The target was a bacterial peroxiredoxin.

Target sequence: MAKKLLIMLVNTDPRNGEELGAPFFQASVAAAMDYEVEVVCTATAGRLMKKGVAEKLVVKEGSPKTVYDFIKEAHEAGVKFLCCSPNLDLFDMTKEDLIPECSGIVGGAYVIEEVMEGDNTKVLSY

Starting minibinder sequence: SGKEMQKAVKEILSKAKNGELNEEEFLKKMKDQFFAYFPASPENKELFEAMKKELLEAFKEVRQ

Backbone model:
Amino acid sequence: MAKKLLIMLVNTDPRNGEELGAPFFQASVAAAMDYEVEVVCTATAGRLMKKGVAEKLVVKEGSPKTVYDFIKEAHEAGVKFLCCSPNLDLFDMTKEDLIPECSGIVGGAYVIEEVMEGDNTKVLSY
Amino acid sequence: SGKEMQKAVKEILSKAKNGELNEEEFLKKMKDQFFAYFPASPENKELFEAMKKELLEAFKEVRQ
Repeated sequence: MAKKLLIMLVNTDPRNGEELGAPFFQASVAAAMDYEVEVVCTATAGRLMKKGVAEKLVVKEGSPKTVYDFIKEAHEAGVKFLCCSPNLDLFDMTKEDLIPECSGIVGGAYVIEEVMEGDNTKVLSY
Repeated sequence: SGKEMQKAVKEILSKAKNGELNEEEFLKKMKDQFFAYFPASPENKELFEAMKKELLEAFKEVRQ
């Protein structure tokens, strides 16, 4: 039975990296269970996919580990990070501005198709 | 490499799979890992409590 976890970052303000703990931890657990894991960065979280942003953010004040370090760790574990297409205009970026860990650009139809048509897809929102 | 959290989580799941942890011990180890990396703010405490449902599903699944 193939299982997929789709994590939607909808309400998370990445400028406060403390809010990213739960989604990164859940992504890590699911990847360790060999699930297909995708993180869709939407709304204010879309800026995480722009080069130069996540490396300047921390999950804990004073920590040497940046948000980008967590993105890299998750990506190395097989997690796919996806950028929502309206965020390109919102954050004044082109495809070339995306971090290498970004696996693609998706629109709203992709999310609906995954939820409604995907076998064994579970969705969590943060 | 930046796989420190992933490695720890994988070890906990492996111990659960091998019958080395009961449900309470599993949740305690996962809680310790979460708060090793993320601050123990009221928001994160509430988020971890909500995560327990998914963590228990993972425990059940690896024990199959």

All structures and binding effects described here were predicted by computation, and none was measured in the laboratory.

## Variant 1: L13Y and M51K

Combining L13Y and M51K gave a far poorer predicted binder than the starting design, which remained the parent, the best design so far. Binder L13 in helix 1 had rested against target A32 and M33, and M51 in helix 3 against target A22, F25 and Q26. The variant could not be placed reliably on the target. A charge beside a phenylalanine or a bulky ring replacing leucine could each have been responsible.

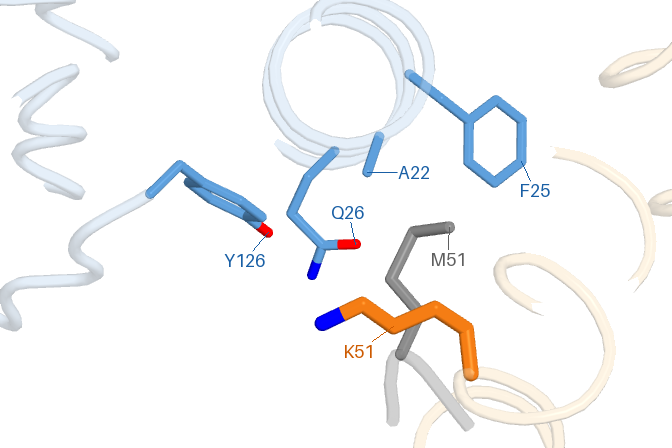
M51K is shown with target A22, F25, Q26 and Y126, with the old side chain in gray, the new one in orange and target residues in blue. Only one of the repeated predictions is pictured each time, with dashes for its possible hydrogen bonds; a bond that most other predictions lack is treated as absent in the text.

## Variant 2: F38Y and V62L

With F38Y and V62L, predicted affinity decreased sharply. Binder F38, in a loop, had nestled among target G21, F25, V59 and F70, whereas V62 in helix 3 had only grazed target M33. No dependable binding arrangement emerged. A tyrosine hydroxyl may have been hard to accommodate in such nonpolar surroundings, although the two edits were not separated.

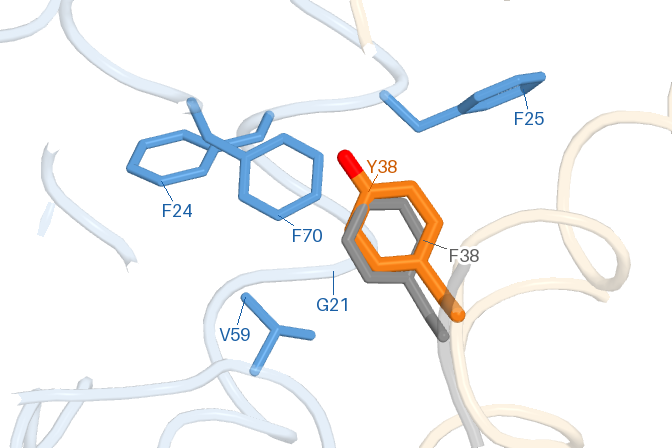
F38Y is shown with target G21, F24, F25, V59 and F70.

## Variant 3: E54V

The E54V variant was expected to be a much weaker binder. In the parent, this helix 3 glutamate lay against target Q26 and L124, but with valine the binder's position became uncertain. A short, branched side chain probably lacked the reach and polarity suited to this site, and valine is also less favorable in a helix.

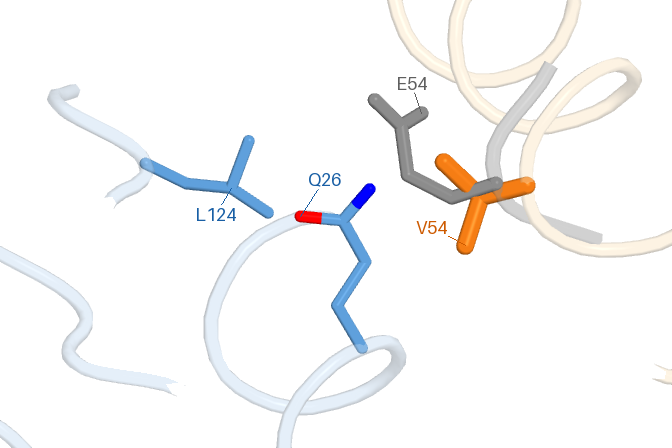
E54V is shown with target Q26 and L124.

## Variant 4: K3N

K3N, in the binder's N-terminal loop, produced a better predicted binder and was carried forward. Both lysine and asparagine made only marginal contact with target E73, and elsewhere binder Q6 lost its packing against target S28. These contacts did not explain the gain.

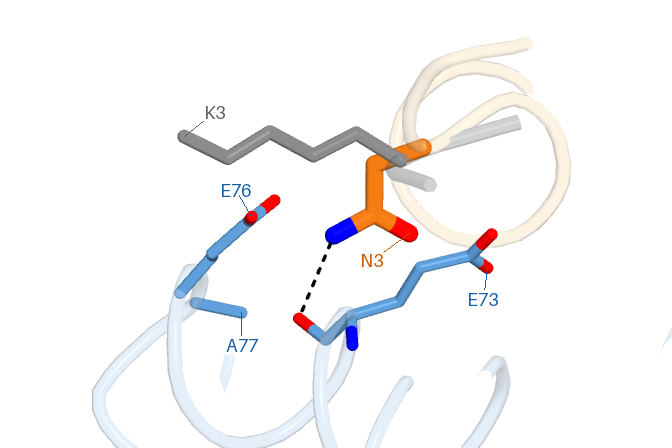
Binder edit K3N is shown with target E73, E76 and A77.

## Variant 5: E54A

E54A caused a large decrease in predicted affinity. Where the binder's glutamate had met target Q26 and L124, alanine scarcely reached Q26. Further along helix 3, the salt bridges from binder E57 to target K122 and from binder E61 to target K3 disappeared, although binder Q6 gained a hydrogen bond to the backbone of target S28. Since alanine suits helices well, the likelier problem shared with valine was the loss of a long, polar side chain.

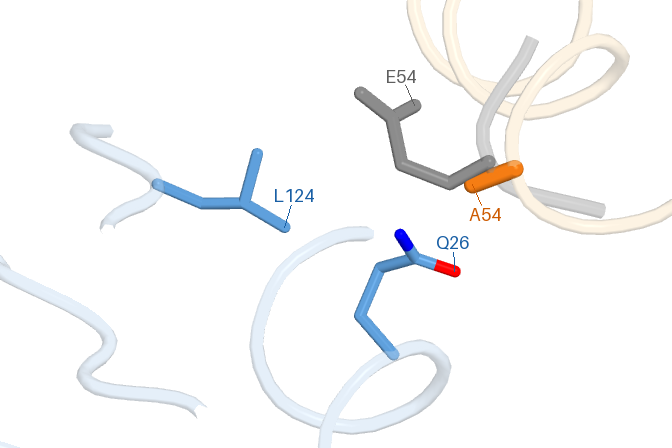
E54A is shown with target Q26 and L124.

## Variant 6: Q6L and V9I

When Q6L and V9I were made together in helix 1, predicted affinity increased, and this variant became the parent. Binder Q6 had hydrogen-bonded to target S28 and touched A77; leucine instead lay against target S28 and A32. Isoleucine at position 9 kept valine's contacts with target F25 and V29 and added S28. Fuller nonpolar coverage of this target helix may have outweighed the lost hydrogen bond, but neither edit could be credited alone.

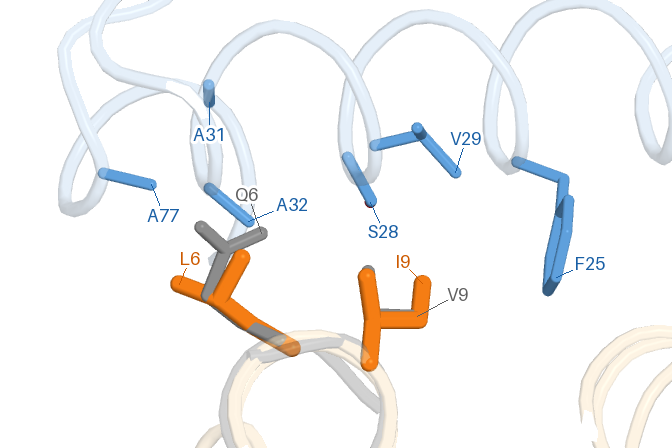
Q6L and V9I are shown with target F25, S28, V29, A31, A32 and A77.

## Variant 7: P39A and N44Q

The pair P39A and N44Q yielded a far poorer predicted binder. In the binder's loop, P39 had contacted target E18 and K60, and alanine retained only E18. In helix 3, glutamine replaced N44's glancing contact with packing against target E18 and a hydrogen bond to its backbone. The backbone of binder A36 also gained a hydrogen bond to target K60. However, binder E54 and E61 lost their packing against target Q26 and Y35, respectively, suggesting that local gains came at the expense of how helix 3 was seated.

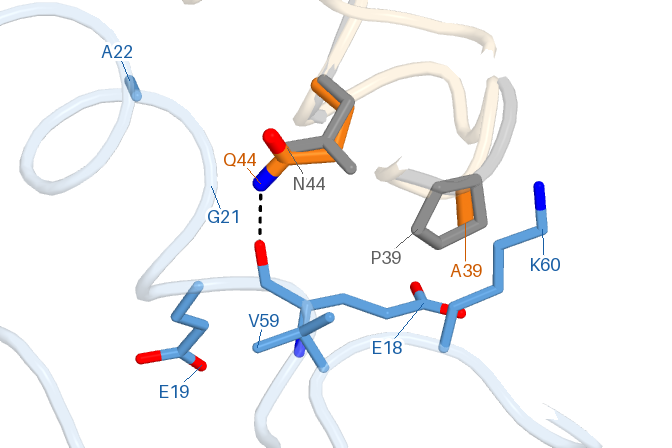
P39A and N44Q are shown with target E18, E19, G21, A22, V59 and K60.

## Variant 8: L6Y

L6Y left predicted affinity essentially unchanged, and the parent kept leucine. The tyrosine in helix 1 gave up target S28, retained A32, and reached A31 and A77. This exchange of one small patch for another suggested that the site had room for a ring but gained little from it.

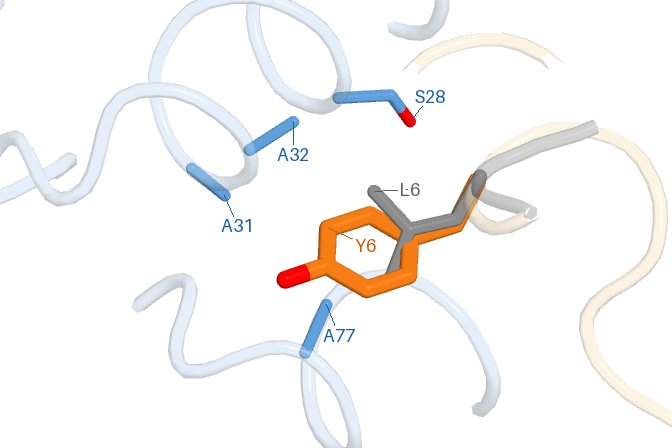
L6Y is shown with target S28, A31, A32 and A77.

## Variant 9: F38L and M51F

A variant carrying F38L and M51F was expected to be a much weaker binder. In the parent, loop residue F38 and helix 3 residue M51 both bore on target F25 and its neighbors, but the edited binder had no trustworthy modelled position. Shrinking one side chain while enlarging the other may have spoiled a close fit, even though both stayed hydrophobic.

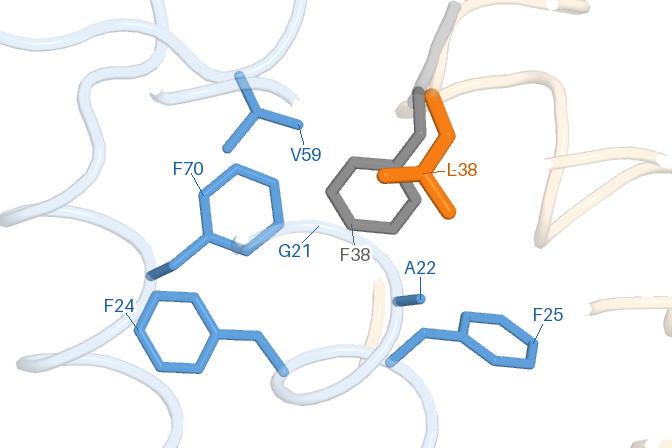
F38L is shown with target G21, A22, F24, F25, V59 and F70.

## Variant 10: M51I

After the single edit M51I, predicted affinity decreased steeply. Isoleucine preserved methionine's contacts with target F25 and Q26 but missed A22. One helical turn away, binder E54 lost its packing against target Q26 and L124 and its salt bridge to K122. Methionine's long, flexible chain apparently allowed helix 3 to settle in a way that a branched one did not.

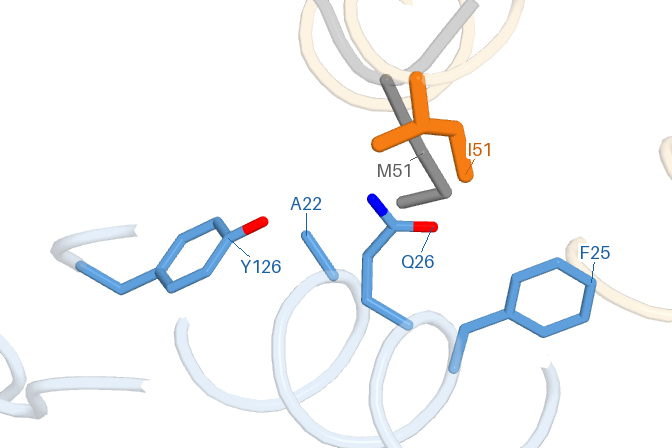
M51I is shown with target A22, F25, Q26 and Y126.

## Variant 11: E61S

E61S made the design a poorer predicted binder. Near the end of helix 3, the glutamate had lain against target M33 and Y35 and hydrogen-bonded to the latter. Serine only brushed these residues, and the salt bridge between binder E54 and target K122 was also lost. Although serine can form hydrogen bonds, it was probably too short to do so here.

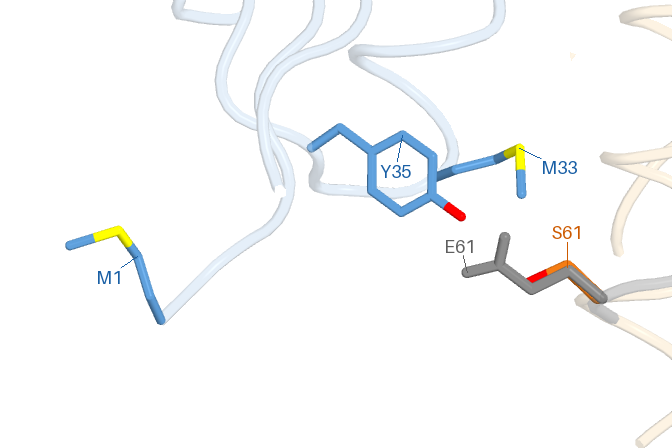
E61S is shown with target M1, M33 and Y35.

## Variant 12: F38L

Made alone, F38L gave a far poorer predicted binder. The parent's ring had contacted target G21, F25, V59 and F70, and with leucine no convincing complex was obtained. This edit was thus damaging even without M51F. The pocket seemed to require the size and flat shape of phenylalanine in addition to its hydrophobicity.

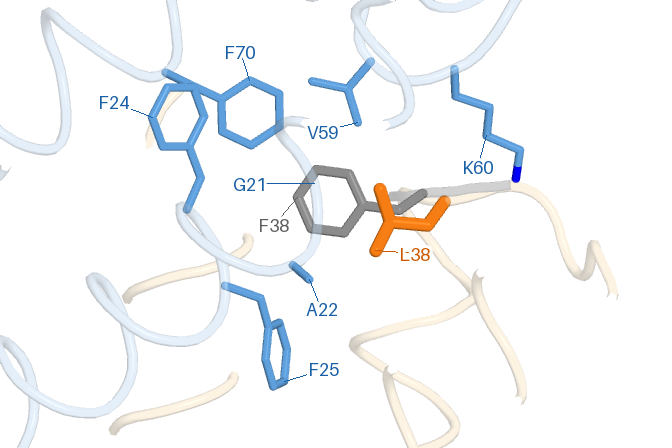
F38L is shown with target G21, A22, F24, F25, V59, K60 and F70.

## Variant 13: I9F and F35Q

Introducing I9F with F35Q greatly decreased predicted affinity. Binder I9 in helix 1 had fitted against target F25, S28 and V29, while F35 in helix 2 had hardly met target K60. The variant's placement was too uncertain to assign new contacts. Crowding at position 9 was a plausible cause, but an effect of F35Q could not be excluded.

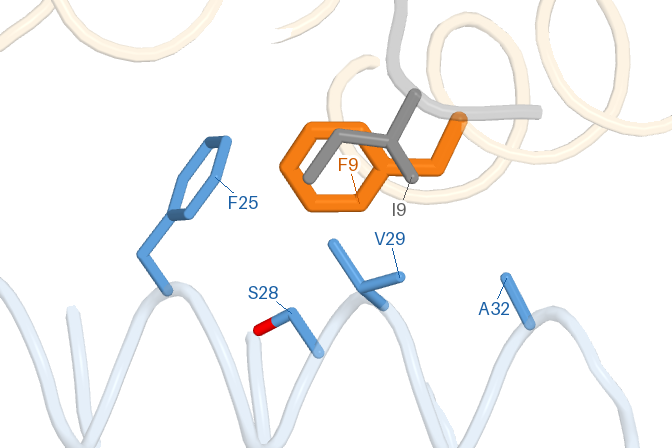
I9F is shown with target F25, S28, V29 and A32.

## Variant 14: E43K

The E43K variant was expected to be a stronger binder and became the new parent. The binder's glutamate, early in helix 3, had sat close to target E18, another negative charge. Lysine formed no persistent contact with the target, so the benefit probably came from relieving electrostatic repulsion.

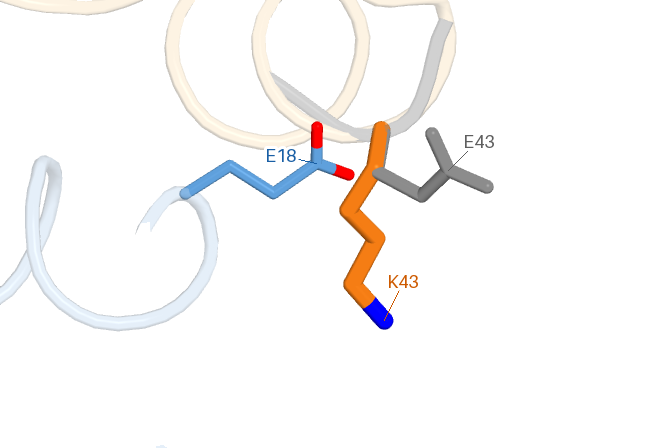
E43K is shown with target E18.

## Variant 15: S41T

S41T made no appreciable difference to predicted affinity and was not retained. Serine and threonine in this binder loop both only skimmed target E18, so the extra methyl group presumably had little to engage. Binder K43 gained a contact with target E19, without evident benefit.

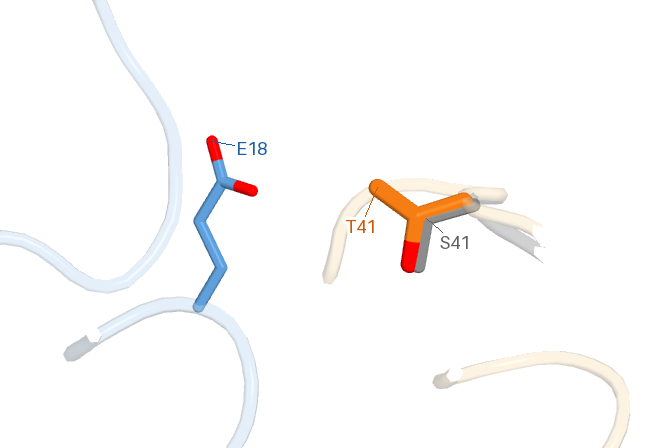
S41T is shown with target E18.

## Variant 16: P39G

With P39G, the design was expected to bind about as well as the parent, which stayed in place. Proline's contacts with target E18 and K60 dwindled to a faint one with K60, and binder L47 lost contact with target Y126. The loop proline therefore appeared dispensable, which argued against its removal alone explaining variant 7.

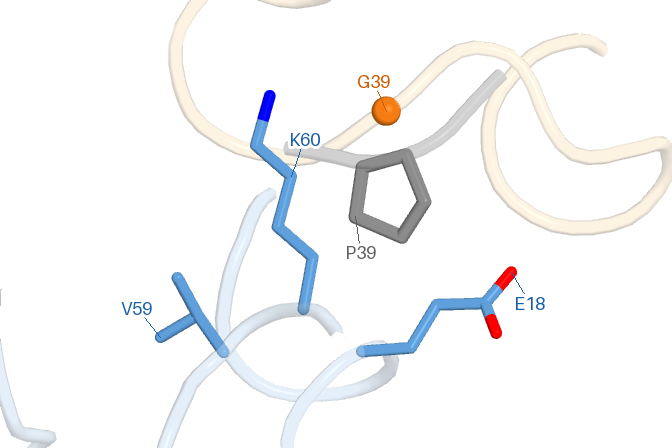
P39G is shown with target E18, V59 and K60.

## Variant 17: L47F

L47F, in helix 3, resulted in a much poorer predicted binder. Phenylalanine touched target A22 and Y126 as leucine had, and binder K43 gained packing and a salt bridge with target E19. Binder E54, however, lost both its hydrogen bond and its packing with target Q26. The larger ring may have shifted the helix enough to disengage that glutamate.

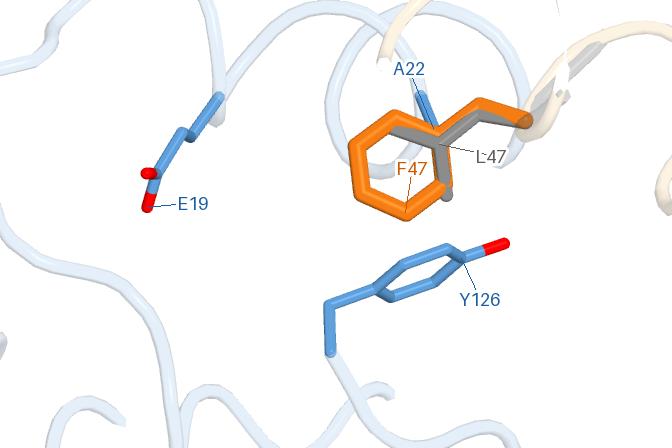
L47F is shown with target E19, A22 and Y126.

## Variant 18: Y37R

Following Y37R in helix 2, predicted affinity stayed about level, and the edit was not adopted. Tyrosine had leaned on target F70, whereas arginine made only slight contact with target V59 and K60. New contacts of binder M5 with target F24 and binder V62 with target M33 may have compensated.

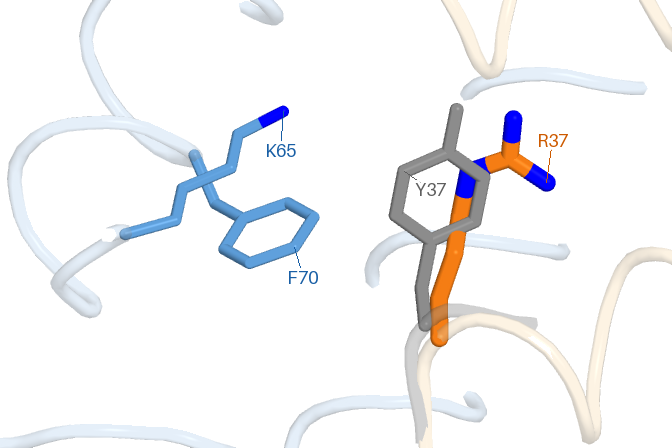
Y37R is shown with target K65 and F70.

## The final design and the target's preferences

The best design was variant 14, which carried K3N, Q6L, V9I and E43K. It was a far better predicted binder than the starting design, and its interface was modelled with confidence. In that model, binder N3 rested against target E73 and hydrogen-bonded to its backbone, a possible reason for the earlier gain from K3N.

Final sequence: SGNEMLKAIKEILSKAKNGELNEEEFLKKMKDQFFAYFPASPKNKELFEAMKKELLEAFKEVRQ

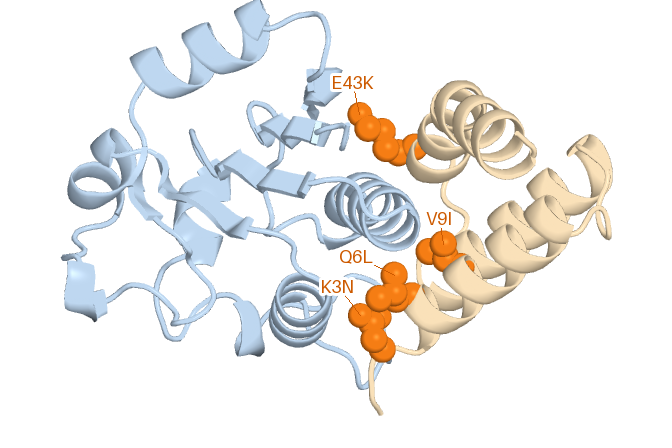
The final complex is shown with the target in pale blue, the binder in pale orange and the side chains that differ from the start as orange spheres.

Overall, the predictions favored a closely fitted hydrophobic surface over the target helix bearing A22, F25 and V29. On the binder, this meant phenylalanine at position 38, flexible methionine at 51 and leucine at 47, where even other hydrophobic residues were costly in the cases tried. Leucine at 6 and isoleucine at 9 were favored as a pair.

Around that core, the predictions favored long, polar glutamates at binder positions 54 and 61, the first reaching target Q26, K122 and L124 and the second target K3, M33 and Y35. Asparagine was preferred at binder position 3 and lysine at 43, while positions 6, 37, 39 and 41 each tolerated a substitution. The changes to avoid, by these predictions, were reshaping the core side chains, shortening those two glutamates and placing a negative charge beside target E18.